# Nanobody variants against a Hyphomicrobiales mRNA interferase

The target is an mRNA interferase from Hyphomicrobiales, a member of a class of RNA-cleaving bacterial toxins. Its modelled binding site is built mostly from strands and loops.

Target sequence: MTTTTPAEKRFEPGEVYWVDLDPVVGSEQGGRRPVLILSDESLHRISGRILVCPITSNRQFWPTKVIIPPGCVVSGALLTDQARMLDRARARRYIGRLPDDLTVRVKHRIAAYMGIAPTLEPEAP

Starting nanobody: EVQLLESGGGEVQPGGSLRLSCAASGFFLSSHSMSWYRQAPGKQREWVSTIPQIGSTLYAESVKGRFTISRDNAKNTLYLQMSSLRAEDTAVYYCAANINDPRTWIDRIYWGQGTLVTVKP

Structure prediction before any mutation:
Amino acid sequence: MTTTTPAEKRFEPGEVYWVDLDPVVGSEQGGRRPVLILSDESLHRISGRILVCPITSNRQFWPTKVIIPPGCVVSGALLTDQARMLDRARARRYIGRLPDDLTVRVKHRIAAYMGIAPTLEPEAP
Amino acid sequence: EVQLLESGGGEVQPGGSLRLSCAASGFFLSSHSMSWYRQAPGKQREWVSTIPQIGSTLYAESVKGRFTISRDNAKNTLYLQMSSLRAEDTAVYYCAANINDPRTWIDRIYWGQGTLVTVKP
């Protein structure tokens, strides 16, 4: 049984949302994390879920991160090795969009991890 | 408690070989992305190589074909096999782990204390 919302939101690749996390042991609140939407409506319709890439505030270089450029709606880094499916209901608040070329770069990194695309070099700051 | 302890550094002639080791404790090395970094005197720390949890190993252009990153999950140990060493490879080499908590999605980067590699001129 799905929860009812005032209006069903369609999610588009490149959009950024705050999502609720599960509570952490020893904390009453699980917290919120921004995520980048990777999937389109065909997946969302079939599954009721969204494929997302988490965003960390930790901008320290790591080869699987994609650093978010200055001037975007959110700052930090995309954890391309941590993409996951979430129930669409966990996406609470729209933040904005990231540039389309950034979303494509994230998808290429994920594809390369699966051995599909040519190897991508790690980004430098 | 997460700990990383590097070993295997030393002095070597140009063209020589060394194998660095990084013993990990407090987490399973196989479950996380692991890297080697190095820092030459007076320089910024620079990335050398990464072995992801899944997927292809990655190398800085300056070490491709000469260095090989690997791990032994049973010993919970990361390795860097270095060959064809050059004077510019002289540095303190650091083991690093990016440990992601799947429940909080907070990542932390943990560092070892480093092991010195000296390639004589």

Numbering is sequential along each chain and follows no antibody scheme. At the start, the target's loop residue Trp62 sits among binder Ser33, Ser35, Ala96, Asn98 and Ile109. In the binder's CDR3, Trp105 lies on a largely hydrophobic patch, and Asp107 pairs with target Lys65.

All structures and outcomes here come from computational prediction, not from an assay. Every mutation is made in the binder and judged against the working design, the best variant up to that point.

## 1. p.Asn100Val

The CDR3 mutation p.Asn100Val is predicted to improve binding and enters the working design. Asn100 rests against target Gln82, whereas valine reaches target Leu79, a plausible partner for a nonpolar side chain. Binder Pro52 also gains contacts with target Thr64 and Tyr113, and binder Ile54 with target Asp81, while binder Tyr37 leaves target Phe61. The benefit may therefore extend beyond position 100.

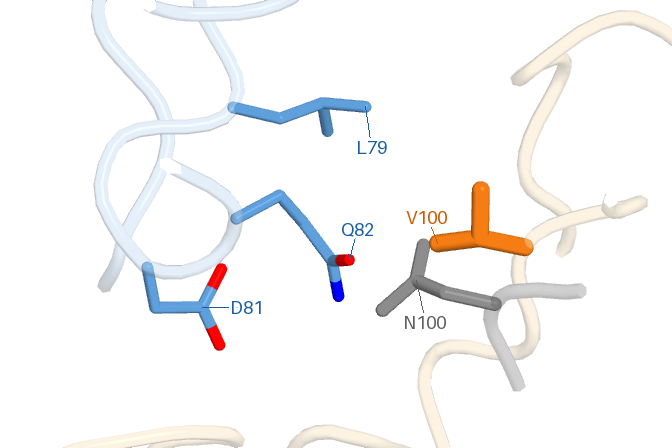
The p.Asn100Val site, with the old side chain gray, the new one orange, and target Leu79, Asp81 and Gln82 blue. Dashes in these pictures mark polar contacts in a single prediction; some don't hold up in repeat predictions, and the text doesn't count them.

## 2. p.Ser33His

With p.Ser33His in CDR1, the design ranks far worse. The serine lies against target Trp62 and hydrogen-bonds to it. The mutant cannot be placed reliably on the target, so crowding by the larger ring is only an inference.

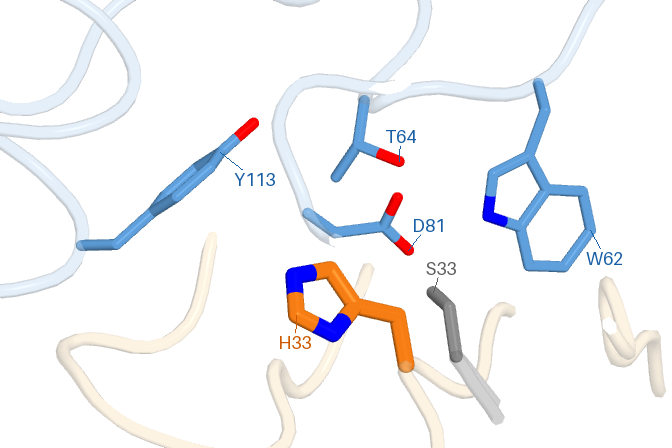
Binder p.Ser33His with target Trp62, Thr64, Asp81 and Tyr113.

## 3. p.Ser56Trp and p.Asn98Ile

Combining p.Ser56Trp in CDR2 with p.Asn98Ile in CDR3 is computed to be unfavorable. Tryptophan spreads across target Tyr113, Met114 and Gly115 but gives up the serine's hydrogen bonds to the Tyr113 backbone, and binder Pro52 and Ile54 lose contacts too. Binder residue 98 touches target Trp62 either way. A disturbed CDR2 could explain the drop, though neither mutation is isolated.

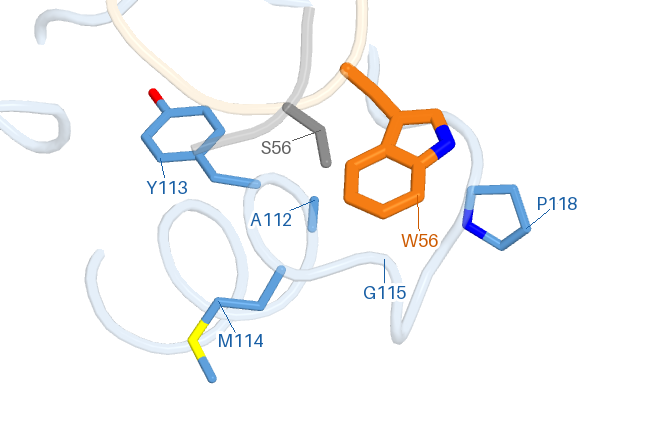
Binder p.Ser56Trp with target Ala112, Tyr113, Met114, Gly115 and Pro118.

## 4. p.Asn98Met and p.Asp107Tyr

The CDR3 pair p.Asn98Met and p.Asp107Tyr gives a much poorer predicted binder, with no dependable model of the complex. In the working design, Asn98 borders target Trp62, while Asp107 hydrogen-bonds to target Thr56 and Asn58 and forms a salt bridge with target Lys65. A bulky, neutral tyrosine may fit that polar network badly, but the methionine could also contribute.

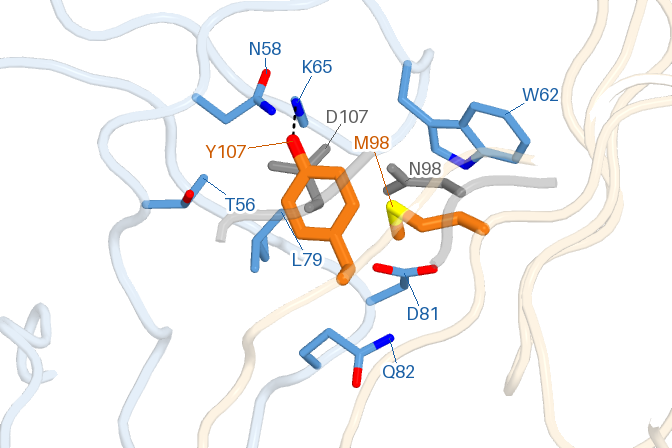
Binder p.Asp107Tyr and p.Asn98Met with target residues including Thr56, Asn58, Trp62 and Lys65.

## 5. p.Ile106Thr

After p.Ile106Thr in CDR3, computed binding is essentially unchanged, and the mutation is not kept. Isoleucine only grazes target Thr56 and Ser57, and threonine only Thr56, so little seems to be at stake in this exchange. Binder Pro52 and Gln53 lose contacts without evident cost.

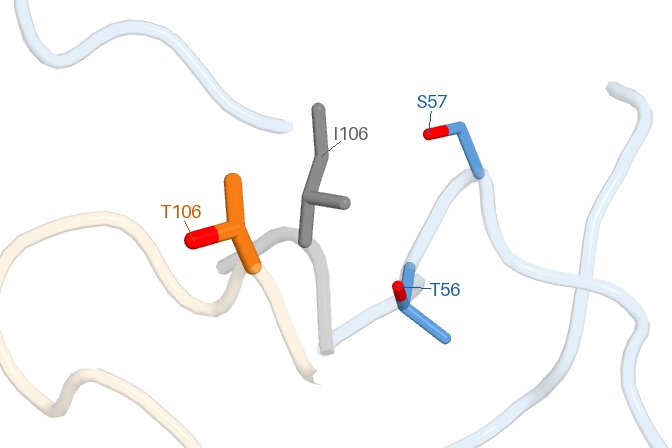
Binder p.Ile106Thr with target Thr56 and Ser57.

## 6. p.Gln53Asn and p.Asp107Ser

Together, p.Gln53Asn in CDR2 and p.Asp107Ser in CDR3 rank about level with the working design, which stays as it is. Binder residue 53 shifts its packing from target Gln82 to Asp81 and adds a hydrogen bond to that residue's backbone. Binder Ser107 replaces the salt bridge to target Lys65 with a hydrogen bond, while its backbone bonds to target Thr56 and Asn58. Serine may preserve enough of the network, or the two mutations may offset each other.

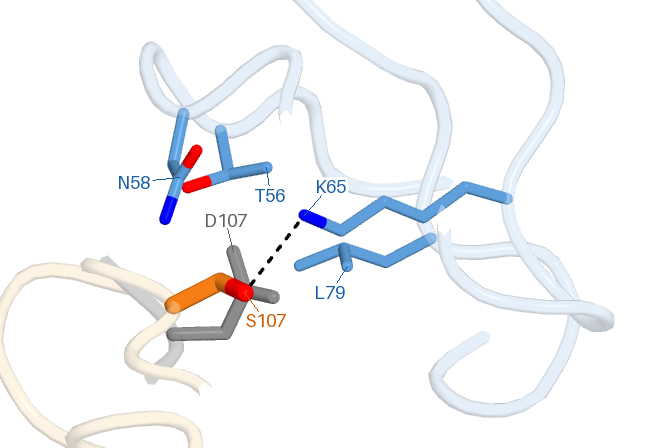
Binder p.Asp107Ser with target Thr56, Asn58, Lys65 and Leu79.

## 7. p.Pro52Ile and p.Gln53Asn

When CDR2 takes p.Pro52Ile and p.Gln53Asn, computed binding goes up, and both are carried forward. Isoleucine keeps the proline's contacts with target Asp81 and Tyr113 but not Thr64. Binder residue 53 loses its backbone hydrogen bond to target Asp81, Ile54 leaves the same residue, and binder Ser56 loses its backbone-to-backbone bond with target Tyr113. These losses do not explain the gain. Replacing proline might let the loop settle more comfortably, but neither mutation can take the credit alone.

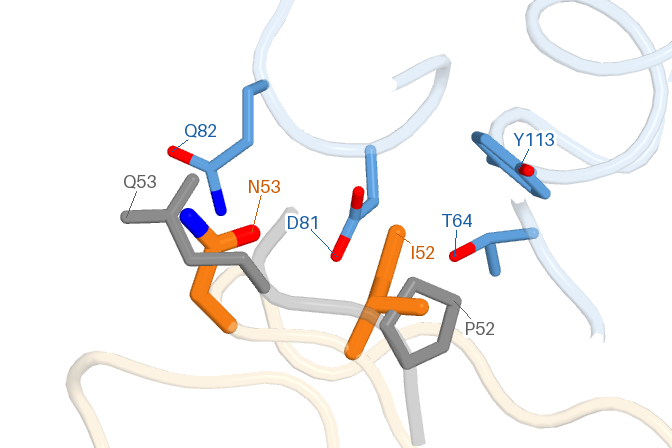
Binder p.Pro52Ile and p.Gln53Asn with target Thr64, Asp81, Gln82 and Tyr113.

## 8. p.Ser33Met and p.Ser56Tyr

Pairing p.Ser33Met in CDR1 with p.Ser56Tyr in CDR2 is predicted to impair binding severely. Methionine touches target Trp62, Thr64 and Asp81 but lacks the hydrogen bond to Trp62. Tyrosine meets target Ala112 and Tyr113 but lacks the bond to the Tyr113 backbone. Wider contact apparently fails to replace what the small, polar serines provide, although the share of each is unknown.

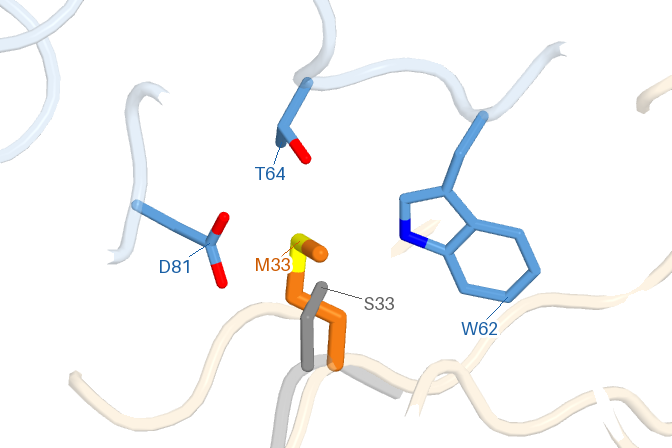
Binder p.Ser33Met with target Trp62, Thr64 and Asp81.

## 9. p.Tyr59Ser

The CDR2 mutation p.Tyr59Ser is computed to be neutral and is left out. Tyrosine has no consistent target partner and serine merely brushes target Glu121, which suggests a peripheral position.

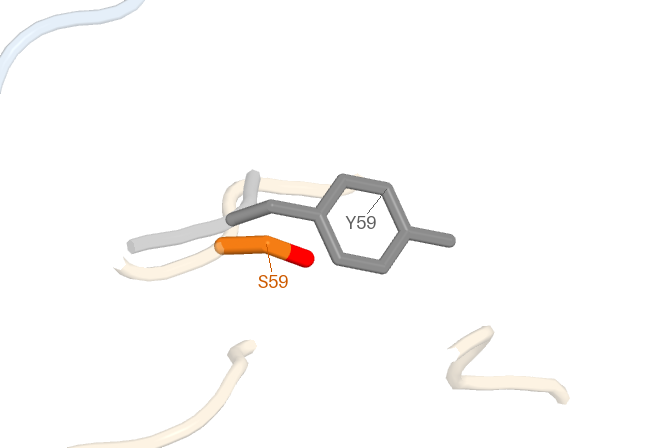
Binder p.Tyr59Ser, with no target residue near enough to draw.

## 10. p.Ile106Glu

The design carrying p.Ile106Glu in CDR3 ranks better and becomes the working design. Where isoleucine only skims the surface, glutamate forms a salt bridge with target Arg33 and hydrogen-bonds to target Thr56 and Ser57, including the Ser57 backbone. Its reach and negative charge probably suit this cluster of donors, which would also explain why the shorter, neutral threonine of design 5 gains nothing.

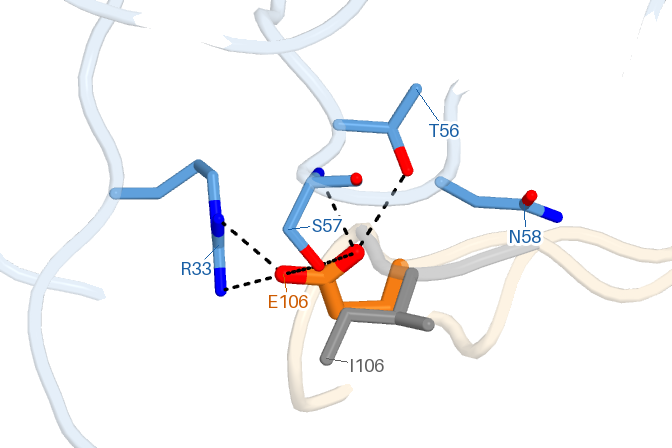
Binder p.Ile106Glu with target Arg33, Thr56, Ser57 and Asn58.

## 11. p.Ser33Ile and p.Asp107Thr

With p.Ser33Ile in CDR1 and p.Asp107Thr in CDR3, computed binding goes down sharply, and no trustworthy bound arrangement emerges. The pair removes both the hydroxyl that bonds to target Trp62 and the carboxylate that pairs with target Lys65. Either loss, or the branching of the new side chains, could be responsible.

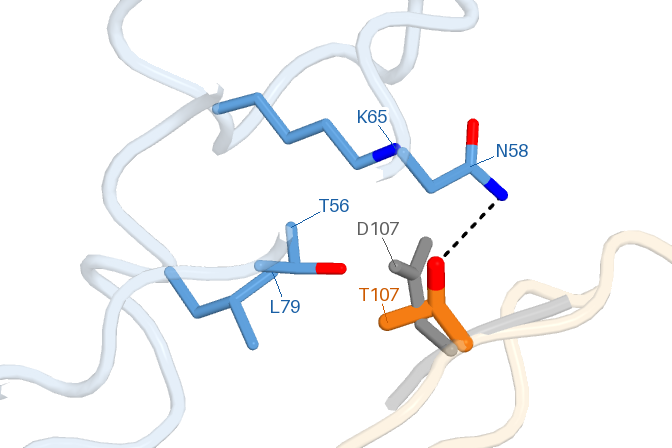
Binder p.Asp107Thr with target Thr56, Asn58, Lys65 and Leu79.

## 12. p.Asn53Tyr and p.Asp107Asn

The combination of p.Asn53Tyr in CDR2 and p.Asp107Asn in CDR3 is computed to be strongly unfavorable. Binder residue 53 stays at the fringe of target Asp81 and Gln82. Binder Asn107 still bonds to target Thr56 and, through its backbone, Asn58. However, it loses the side-chain bond to Asn58 and the contact with target Leu79, and the salt bridge to target Lys65 becomes a hydrogen bond. The contact changes thus center on position 107.

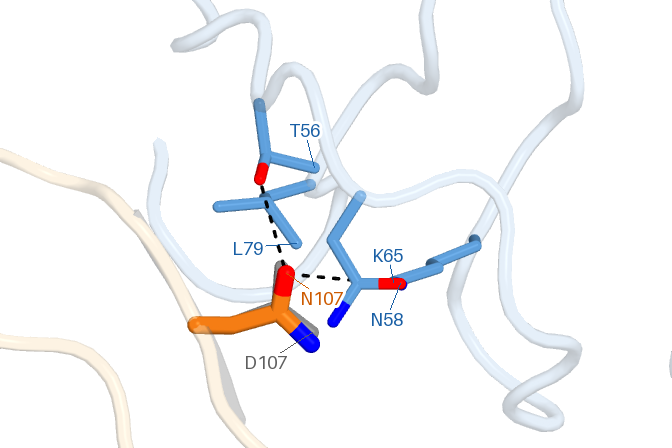
Binder p.Asp107Asn with target Thr56, Asn58, Lys65 and Leu79.

## 13. p.Ser33Tyr

On its own, p.Ser33Tyr in CDR1 makes a far poorer predicted binder. The tyrosine lies against target Thr64 and Asp81 instead of bonding to Trp62. Binder Ile52 also parts from target Asp81, and binder Ser56 no longer packs against target Tyr113. As with histidine, the likely problem is too much bulk for the space.

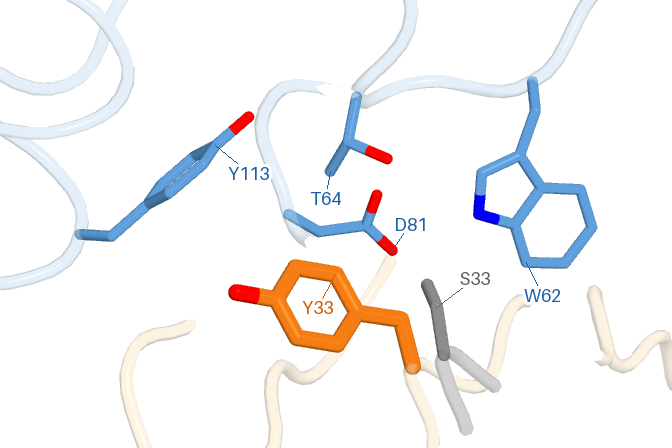
Binder p.Ser33Tyr with target Trp62, Thr64, Asp81 and Tyr113.

## 14. p.Asn53Tyr

Made alone, p.Asn53Tyr in CDR2 leaves the ranking about the same and is not adopted. Both side chains make only glancing contact with target Asp81 and Gln82, and tyrosine also grazes target Ala83. This points to p.Asp107Asn as the main liability in design 12. Lost charge may not be the whole reason, since neutral serine is tolerated there in the different background of design 6.

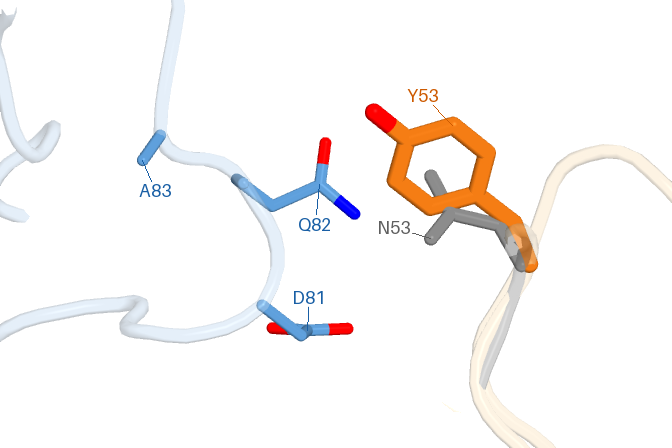
Binder p.Asn53Tyr with target Asp81, Gln82 and Ala83.

## 15. p.Arg103Gly

In CDR3, p.Arg103Gly is predicted to have little effect on binding, so the working design stands. Arginine leans on target Val24, whereas glycine scarcely reaches target Leu21 and Asp22. The long side chain has no salt bridge to the target and appears to contribute little.

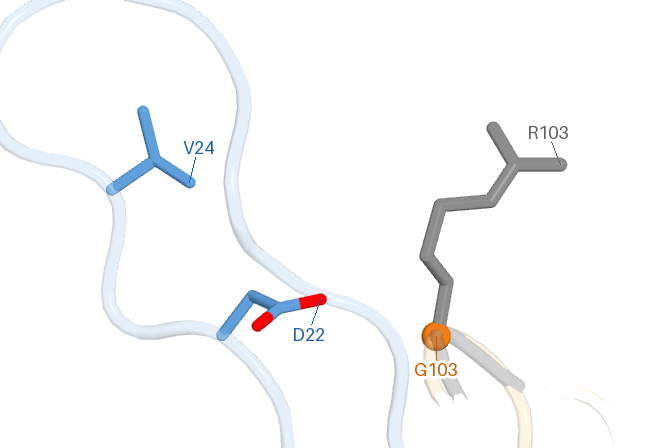
Binder p.Arg103Gly with target Asp22 and Val24.

## What the predictions favor

Design 10 is the best overall and ranks far better than the start. It carries p.Pro52Ile, p.Gln53Asn, p.Asn100Val and p.Ile106Glu, and its interface is predicted with confidence.

Final sequence: EVQLLESGGGEVQPGGSLRLSCAASGFFLSSHSMSWYRQAPGKQREWVSTIINIGSTLYAESVKGRFTISRDNAKNTLYLQMSSLRAEDTAVYYCAANIVDPRTWEDRIYWGQGTLVTVKP

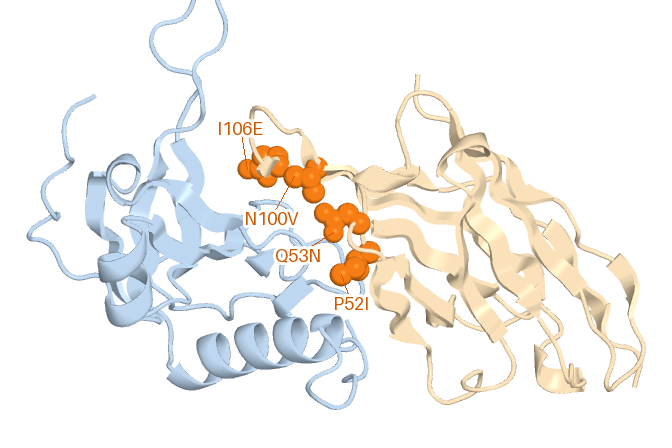
The final complex, with the target pale blue, the binder pale orange, and side chains that differ from the start as orange spheres.

The modelled interface is organized around two tryptophans. Target Trp62 is enclosed by binder Ser33, Ser35, Ala96, Asn98 and Ile109. Binder Trp105 covers target Val19, Leu21, Arg33, Val35, Pro54, Arg84 and Leu86, though it is never mutated and its importance is inferred from contacts alone.

Around these anchors, the predictions favor a small serine at binder position 33, a compact hydrophobic residue at 100 beside target Leu79, glutamate at 106 facing target Arg33, and aspartate at 107 facing target Lys65. In CDR2 they favor Ile52 with Asn53, along with a Ser56 that hydrogen-bonds to the backbone of target Tyr113. Binder positions 53, 59 and 103 tolerate the single replacements tried.

The predictions argue most clearly against larger side chains at binder position 33. On the less direct evidence of paired mutations, they also discourage aromatic residues at 56 and asparagine, threonine or tyrosine at 107.